Target, an anti-anti-sigma factor from Longispora: MLRLVDGGERVTLVGRLDGQTVAGIREQLHAALAEGHGPLVVELSAVDIIDAAGLGMLVAAQQKAVRAGRRIVLRGTPARFARLLRATRLDRVLPDERALLAA

Starting binder, an 82-residue minibinder: SKILYESLENTQLFVKVALKPMYQALEELKEAIEEAIAAGDKEGARRAYRKHVQLGKDIKTFKKEMAAEEARIKKAIAEAES

The target site is mostly helical. It offers nonpolar side chains (V22, L55, M57, V59, L90, V93), small residues (G19, A23, A52, A53, G56, A60, A87), polar Q63 and T88, and charged R26, D51, R89 and R92. All structures and binding effects here are computed, not measured. Each mutant is compared with the template, the best design so far. The starting binder cannot be placed reliably on the target.

## Mutant 1

The mutations are A to G at position 18 (binder helix 1) and F to L at position 62 (helix 2), both with unknown contacts. The variant shows reduced predicted binding. Its placement stays uncertain, and neither mutation can be singled out.

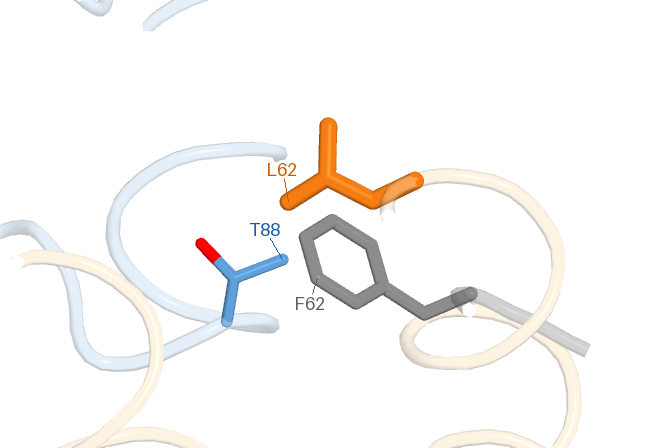
F to L at position 62 near target T88, with the old side chain gray, the new one orange and target residues blue. Only one of the repeated predictions is pictured each time, with dashes for its possible hydrogen bonds; only those that persist from model to model count as bonds in the text.

## Mutant 2

E to Q at position 6, in helix 1, removes a charge with no established partner. With this mutation, predicted binding appears diminished. There is still no reliable pose to explain why.

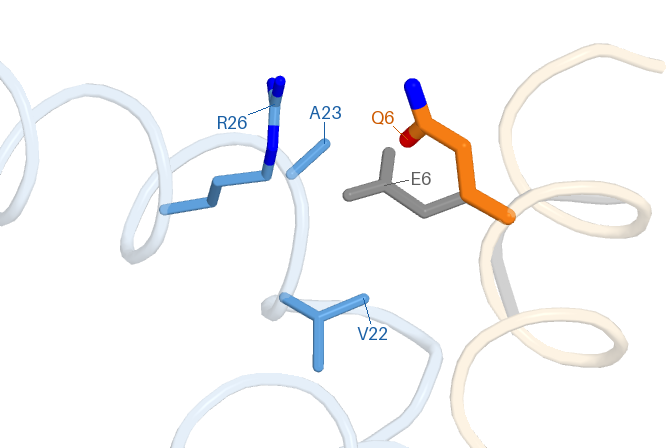
E to Q at position 6, with target V22, A23 and R26.

## Mutant 3

F to M at position 14, in helix 1, accompanies F to Y at position 62; neither has known contacts. If tested, the pair is expected to come out behind the template. The pose remains unresolved, as does the cause.

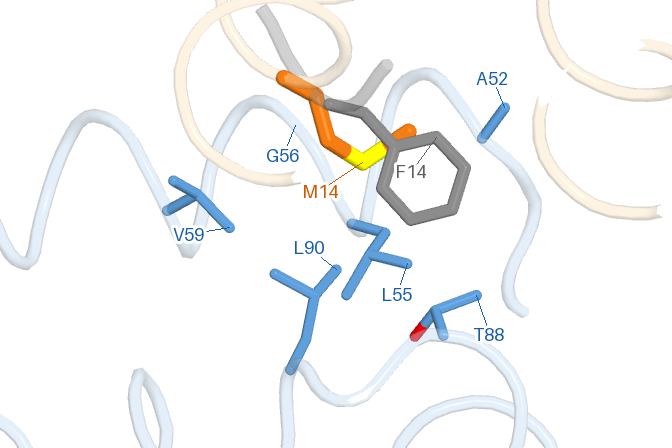
F to M at position 14, with target A52, L55, G56, V59, T88 and L90.

## Mutant 4

S to E at position 7 replaces a small helix 1 residue whose contacts are unknown. Here, predicted binding gets better, and a credible pose emerges. E7 rests against target G19 and A53, despite the like charge of nearby D51. Its reach and greater helix propensity may both help. This becomes the template.

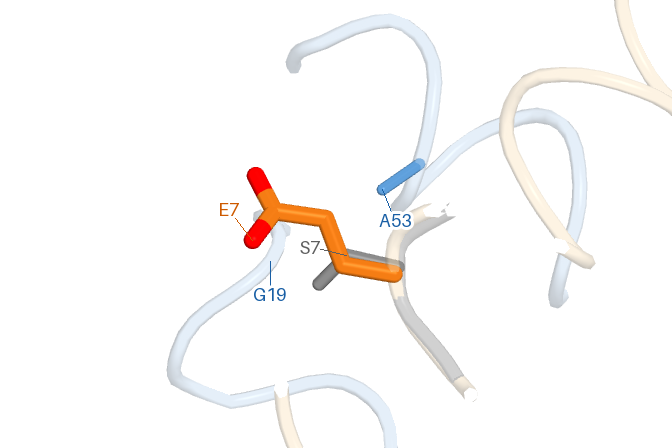
S to E at position 7, with target G19 and A53.

## Mutant 5

Q to S at position 24 shortens a helix 1 residue with no consistent target contact. The variant is predicted to engage the target about as strongly as the template. S24 also finds no lasting partner, suggesting a peripheral position, although binder F62 loses contact with target T88. The template stays.

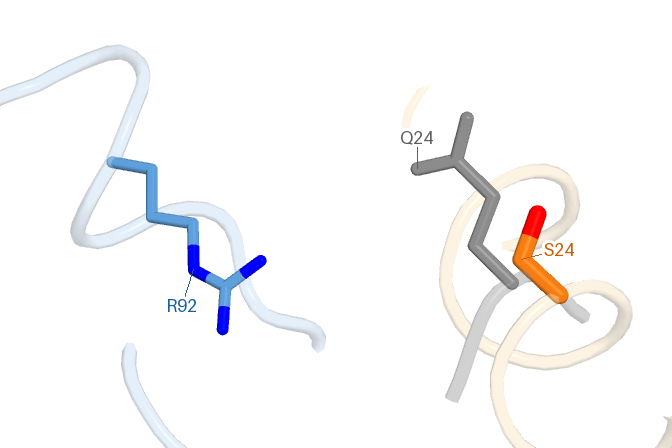
Q to S at position 24, with target R92.

## Mutant 6

F to L at position 62, now alone, removes a ring that lies against target T88. Compared with the template, it produces much looser predicted binding. The binder can no longer be placed reliably. The ring may support the binder's fold as well as touching the target.

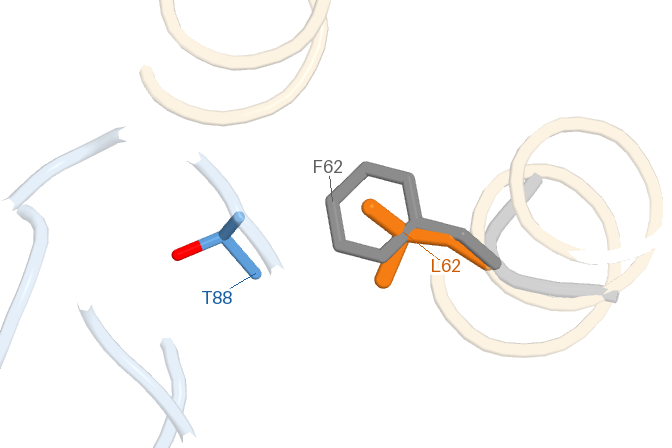
F to L at position 62, laid onto the earlier design's pose, with target T88.

## Mutant 7

P to N at position 21 replaces a helix 1 proline touching target R89. The variant shows greatly improved predicted binding. N21 touches the same arginine, so contacts do not explain the gain. Proline lacks the backbone NH that a helix uses for hydrogen bonding, and removing it probably steadies the helix. N21 joins E7 in the template.

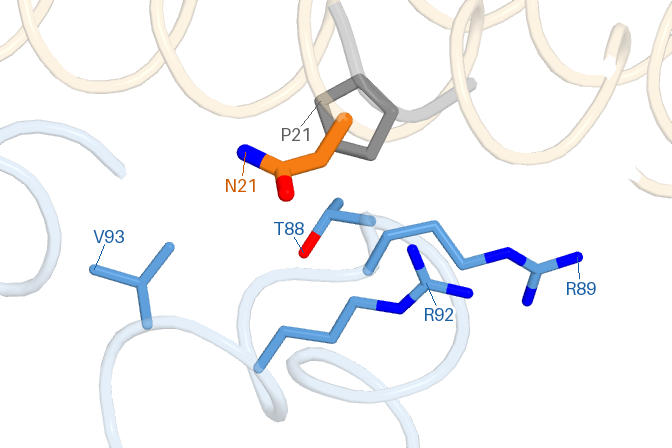
P to N at position 21, with target T88, R89, R92 and V93.

## Mutant 8

E to D at position 7 shortens the acid that touches target G19 near D51. With aspartate present, predicted binding appears sharply diminished. D7 only grazes target G19 and A53, and binder E69 no longer sits near D51. Since the charge is unchanged, glutamate's length or helix preference probably matters.

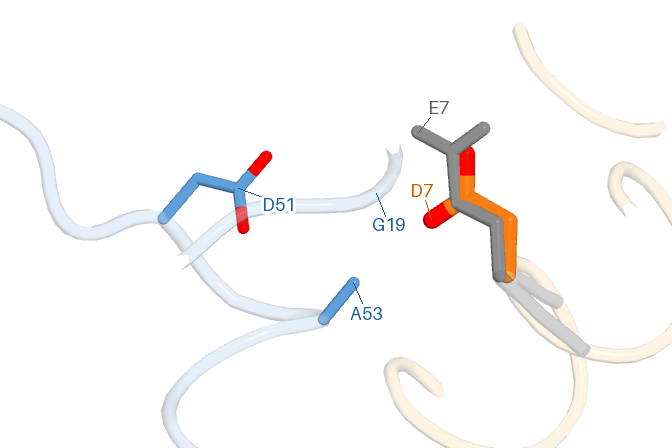
E to D at position 7, with target G19, D51 and A53.

## Mutant 9

F to N at position 62 puts a small amide in place of the ring against target T88. If tested, it should fall behind the template. N62 hardly reaches T88, and a new contact between binder M22 and target R89 does not compensate. As with leucine, lost aromatic bulk is a plausible cause.

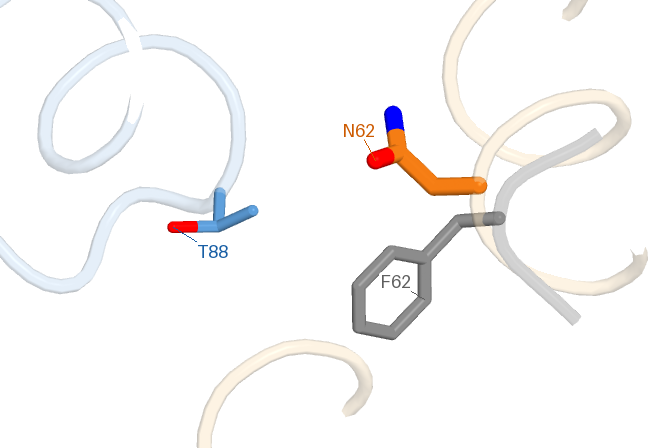
F to N at position 62, with target T88.

## Mutant 10

L to F at position 13 comes with F to D at position 62. Helix 1 residue L13 touches target V59 and A60, and F62 touches T88. For this pair, predicted binding gets much worse, and the pose becomes unreliable. Losing F62 could suffice, so the effect of F13 is unknown.

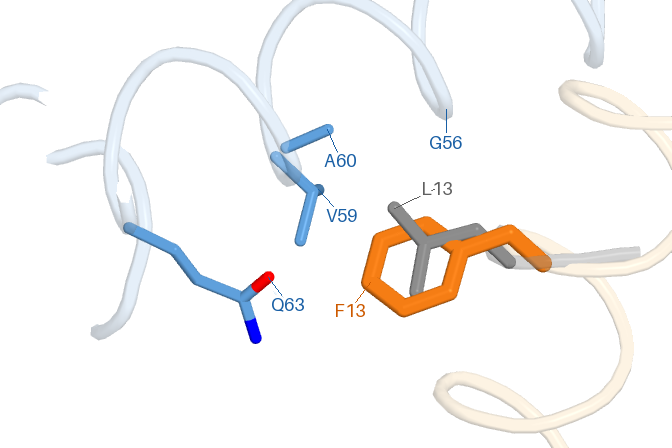
L to F at position 13, with target G56, V59, A60 and Q63.

## Mutant 11

E to I at position 6 replaces a residue that touches target V22 and A23 and forms a salt bridge with R26. The variant is predicted to engage the target about as strongly as the template. I6 keeps only the A23 contact, so the salt bridge seems dispensable here. The template retains E6.

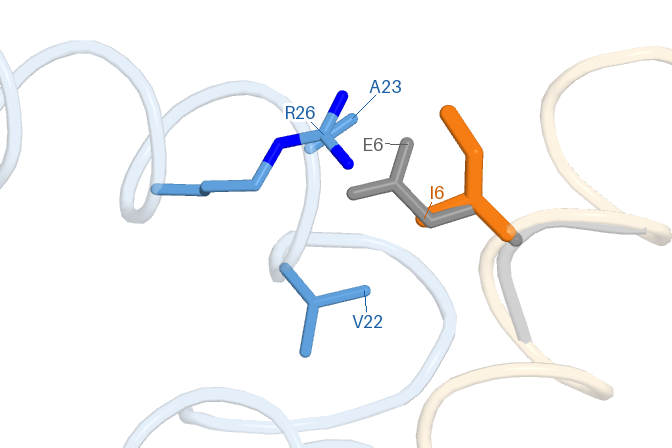
E to I at position 6, with target V22, A23 and R26.

## Mutant 12

L to Q at position 13 makes the residue facing target V59 and A60 polar. Against the template, this produces looser predicted binding. Q13 instead touches target G56 and hydrogen-bonds to Q63. That bond apparently does not repay the lost hydrophobic packing.

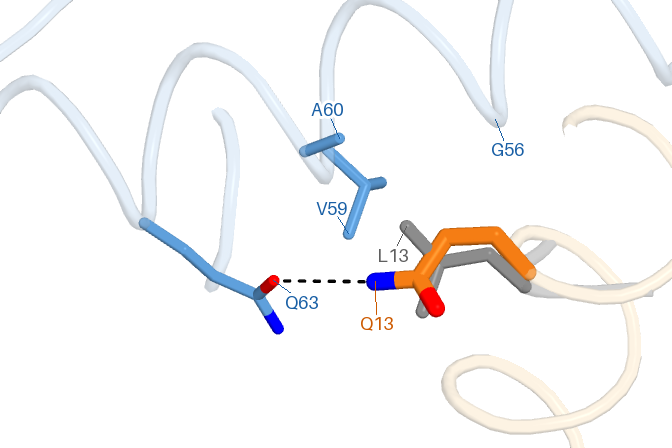
L to Q at position 13, with target G56, V59, A60 and Q63.

## Mutant 13

N to W at position 21 enlarges the residue beside target R89. The variant shows essentially unchanged predicted binding. W21 reaches target R92 and V93 as well as R89, but covering this possibly exposed edge earns nothing evident. N21 stays.

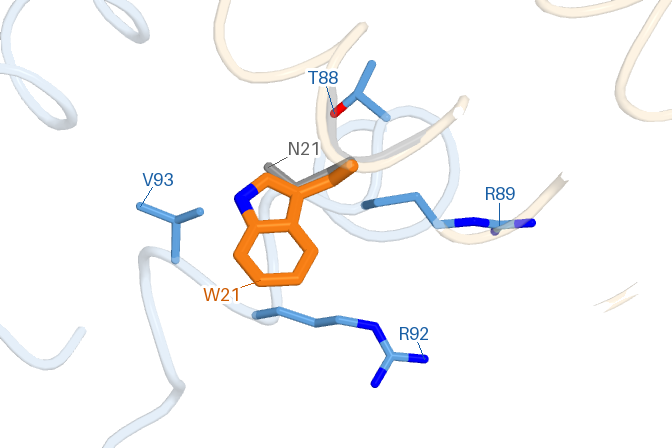
N to W at position 21, with target T88, R89, R92 and V93.

## Mutant 14

E to F at position 6 accompanies M to L at position 22, in helix 1. E6 contacts target V22, A23 and R26; M22 touches T88. With both mutations, predicted binding appears diminished. F6 keeps only A23, while L22 still touches T88. Binder N21 gains a hydrogen bond to the target R89 backbone, and A25 loses contact with R89. Isoleucine gives up the same salt bridge without penalty, so that loss is an unlikely explanation, and neither mutation can be singled out.

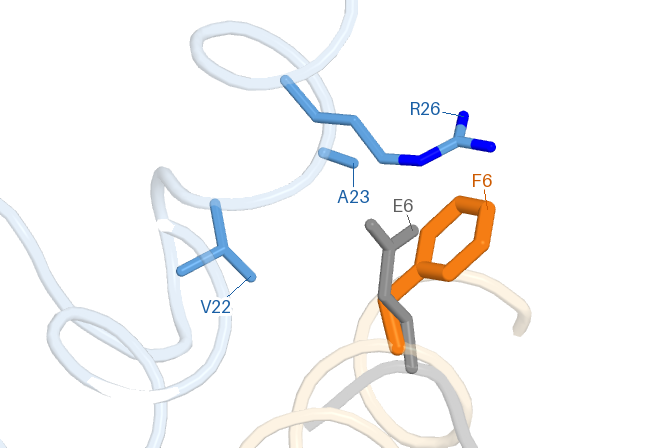
E to F at position 6, with target V22, A23 and R26.

## Mutant 15

N to Y at position 10 comes with A to S at position 25, both in helix 1. N10 touches target A53, G56 and M57; A25 touches R89. If tested, the pair should come out ahead of the template.

Y10 keeps the old contacts, adds target V22 and A60, and hydrogen-bonds to R26. Small target residues plausibly leave room for its ring. S25 adds a hydrogen bond to target R89, which binder L55 now touches too, while E6 leaves target A23. Either mutation could supply the gain, and both enter the template.

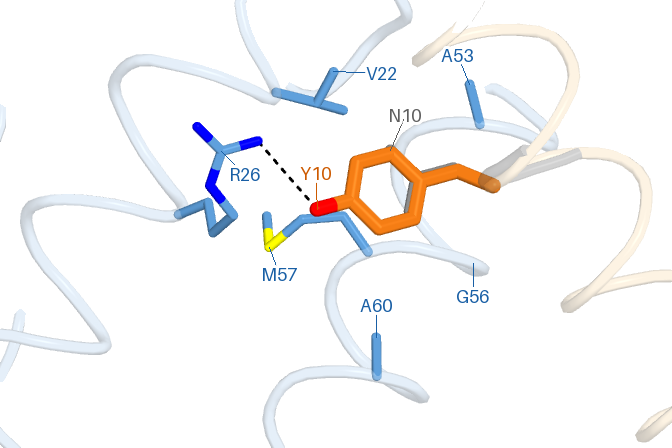
N to Y at position 10, with target V22, R26, A53, G56, M57 and A60.

## Mutant 16

N to Y at position 21 puts a ring where the amide touches target R89. This time, predicted binding stays about where it was. Y21 adds target R92 and V93, binder F14 gains T88, and S25 hydrogen-bonds to R92. As with tryptophan, extra contact brings no clear benefit, suggesting that the absence of proline matters most. N21 stays.

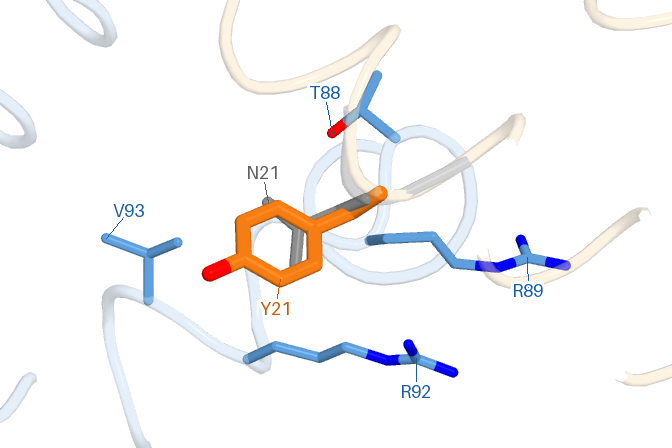
N to Y at position 21, with target T88, R89, R92 and V93.

## Mutant 17

F to V at position 14 shrinks the residue against target A52, L55 and L90. The variant is predicted to engage the target about as strongly as the template. V14 keeps those partners and adds G56. Binder V17 loses target L90 and A18 loses T88, while M66 gains A52, and N21 gains R92 and a hydrogen bond to the R89 backbone. These shifts may offset one another. F14 stays.

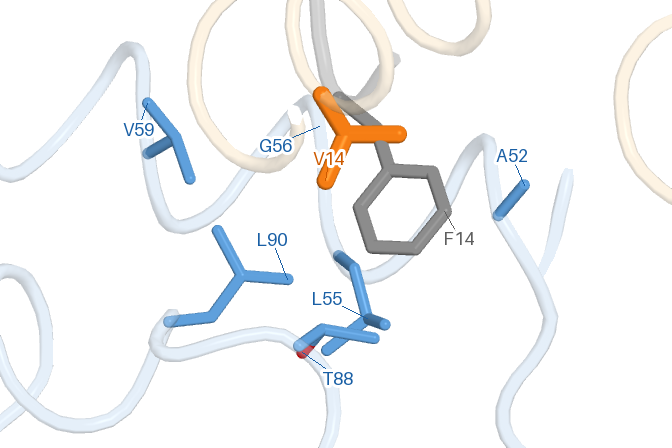
F to V at position 14, with target A52, L55, G56, V59, T88 and L90.

## Mutant 18

F to M at position 14 accompanies A to V at position 18. F14 touches target A52, L55 and L90; A18 touches T88 and L90. Compared with the template, the pair produces looser predicted binding. Both keep their partners, and M14 adds G56. Binder V17, M22 and S25 lose packing against target L90, T88 and R89, respectively, despite new hydrogen bonds from N21 to the R89 backbone and S25 to R92. V18 may crowd the interface, but M14 could equally be responsible.

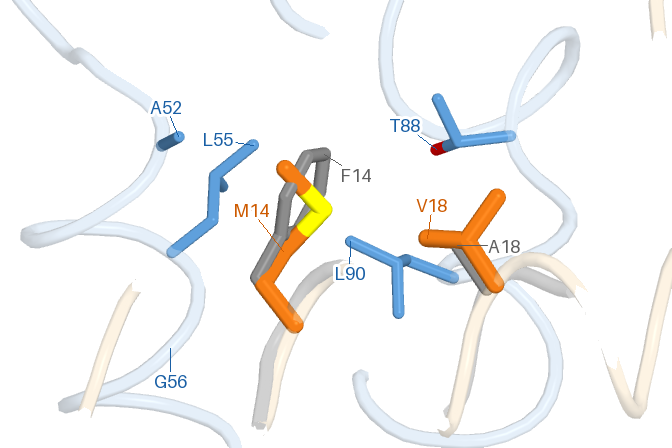
F to M at position 14 and A to V at position 18, with target A52, L55, G56, T88 and L90.

## What the target wants

Mutant 15 is the best design, with a confidently modelled interface and far better predicted binding than the start. It carries E7, Y10, N21 and S25.

Final sequence: SKILYEELEYTQLFVKVALKNMYQSLEELKEAIEEAIAAGDKEGARRAYRKHVQLGKDIKTFKKEMAAEEARIKKAIAEAES

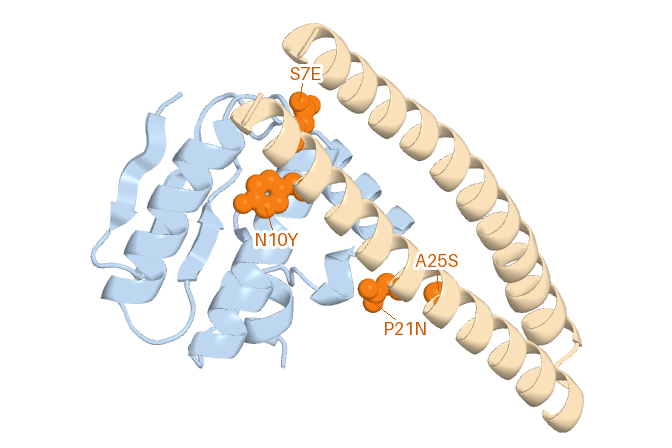
The final complex, with the target pale blue, the binder pale orange and side chains that differ from the start as orange spheres.

The predictions favor a proline-free helix 1 laying hydrophobic residues along the target: binder L13 against V59 and A60, F or V at position 14 against A52, L55 and L90, and V17 and A18 beside L90. From helix 2, they favor F62 against target T88.

At one end of this strip, binder position 7 prefers glutamate beside target G19. Y10 and S25, favored as a pair, offer hydroxyls to target R26 and R89, and E28 pairs with R92. Position 21 accepts N, W or Y, position 24 tolerates serine, and position 6 tolerates isoleucine.

The predictions argue against proline at 21, aspartate or serine at 7, glutamine at 13, and smaller, nonaromatic residues at 62.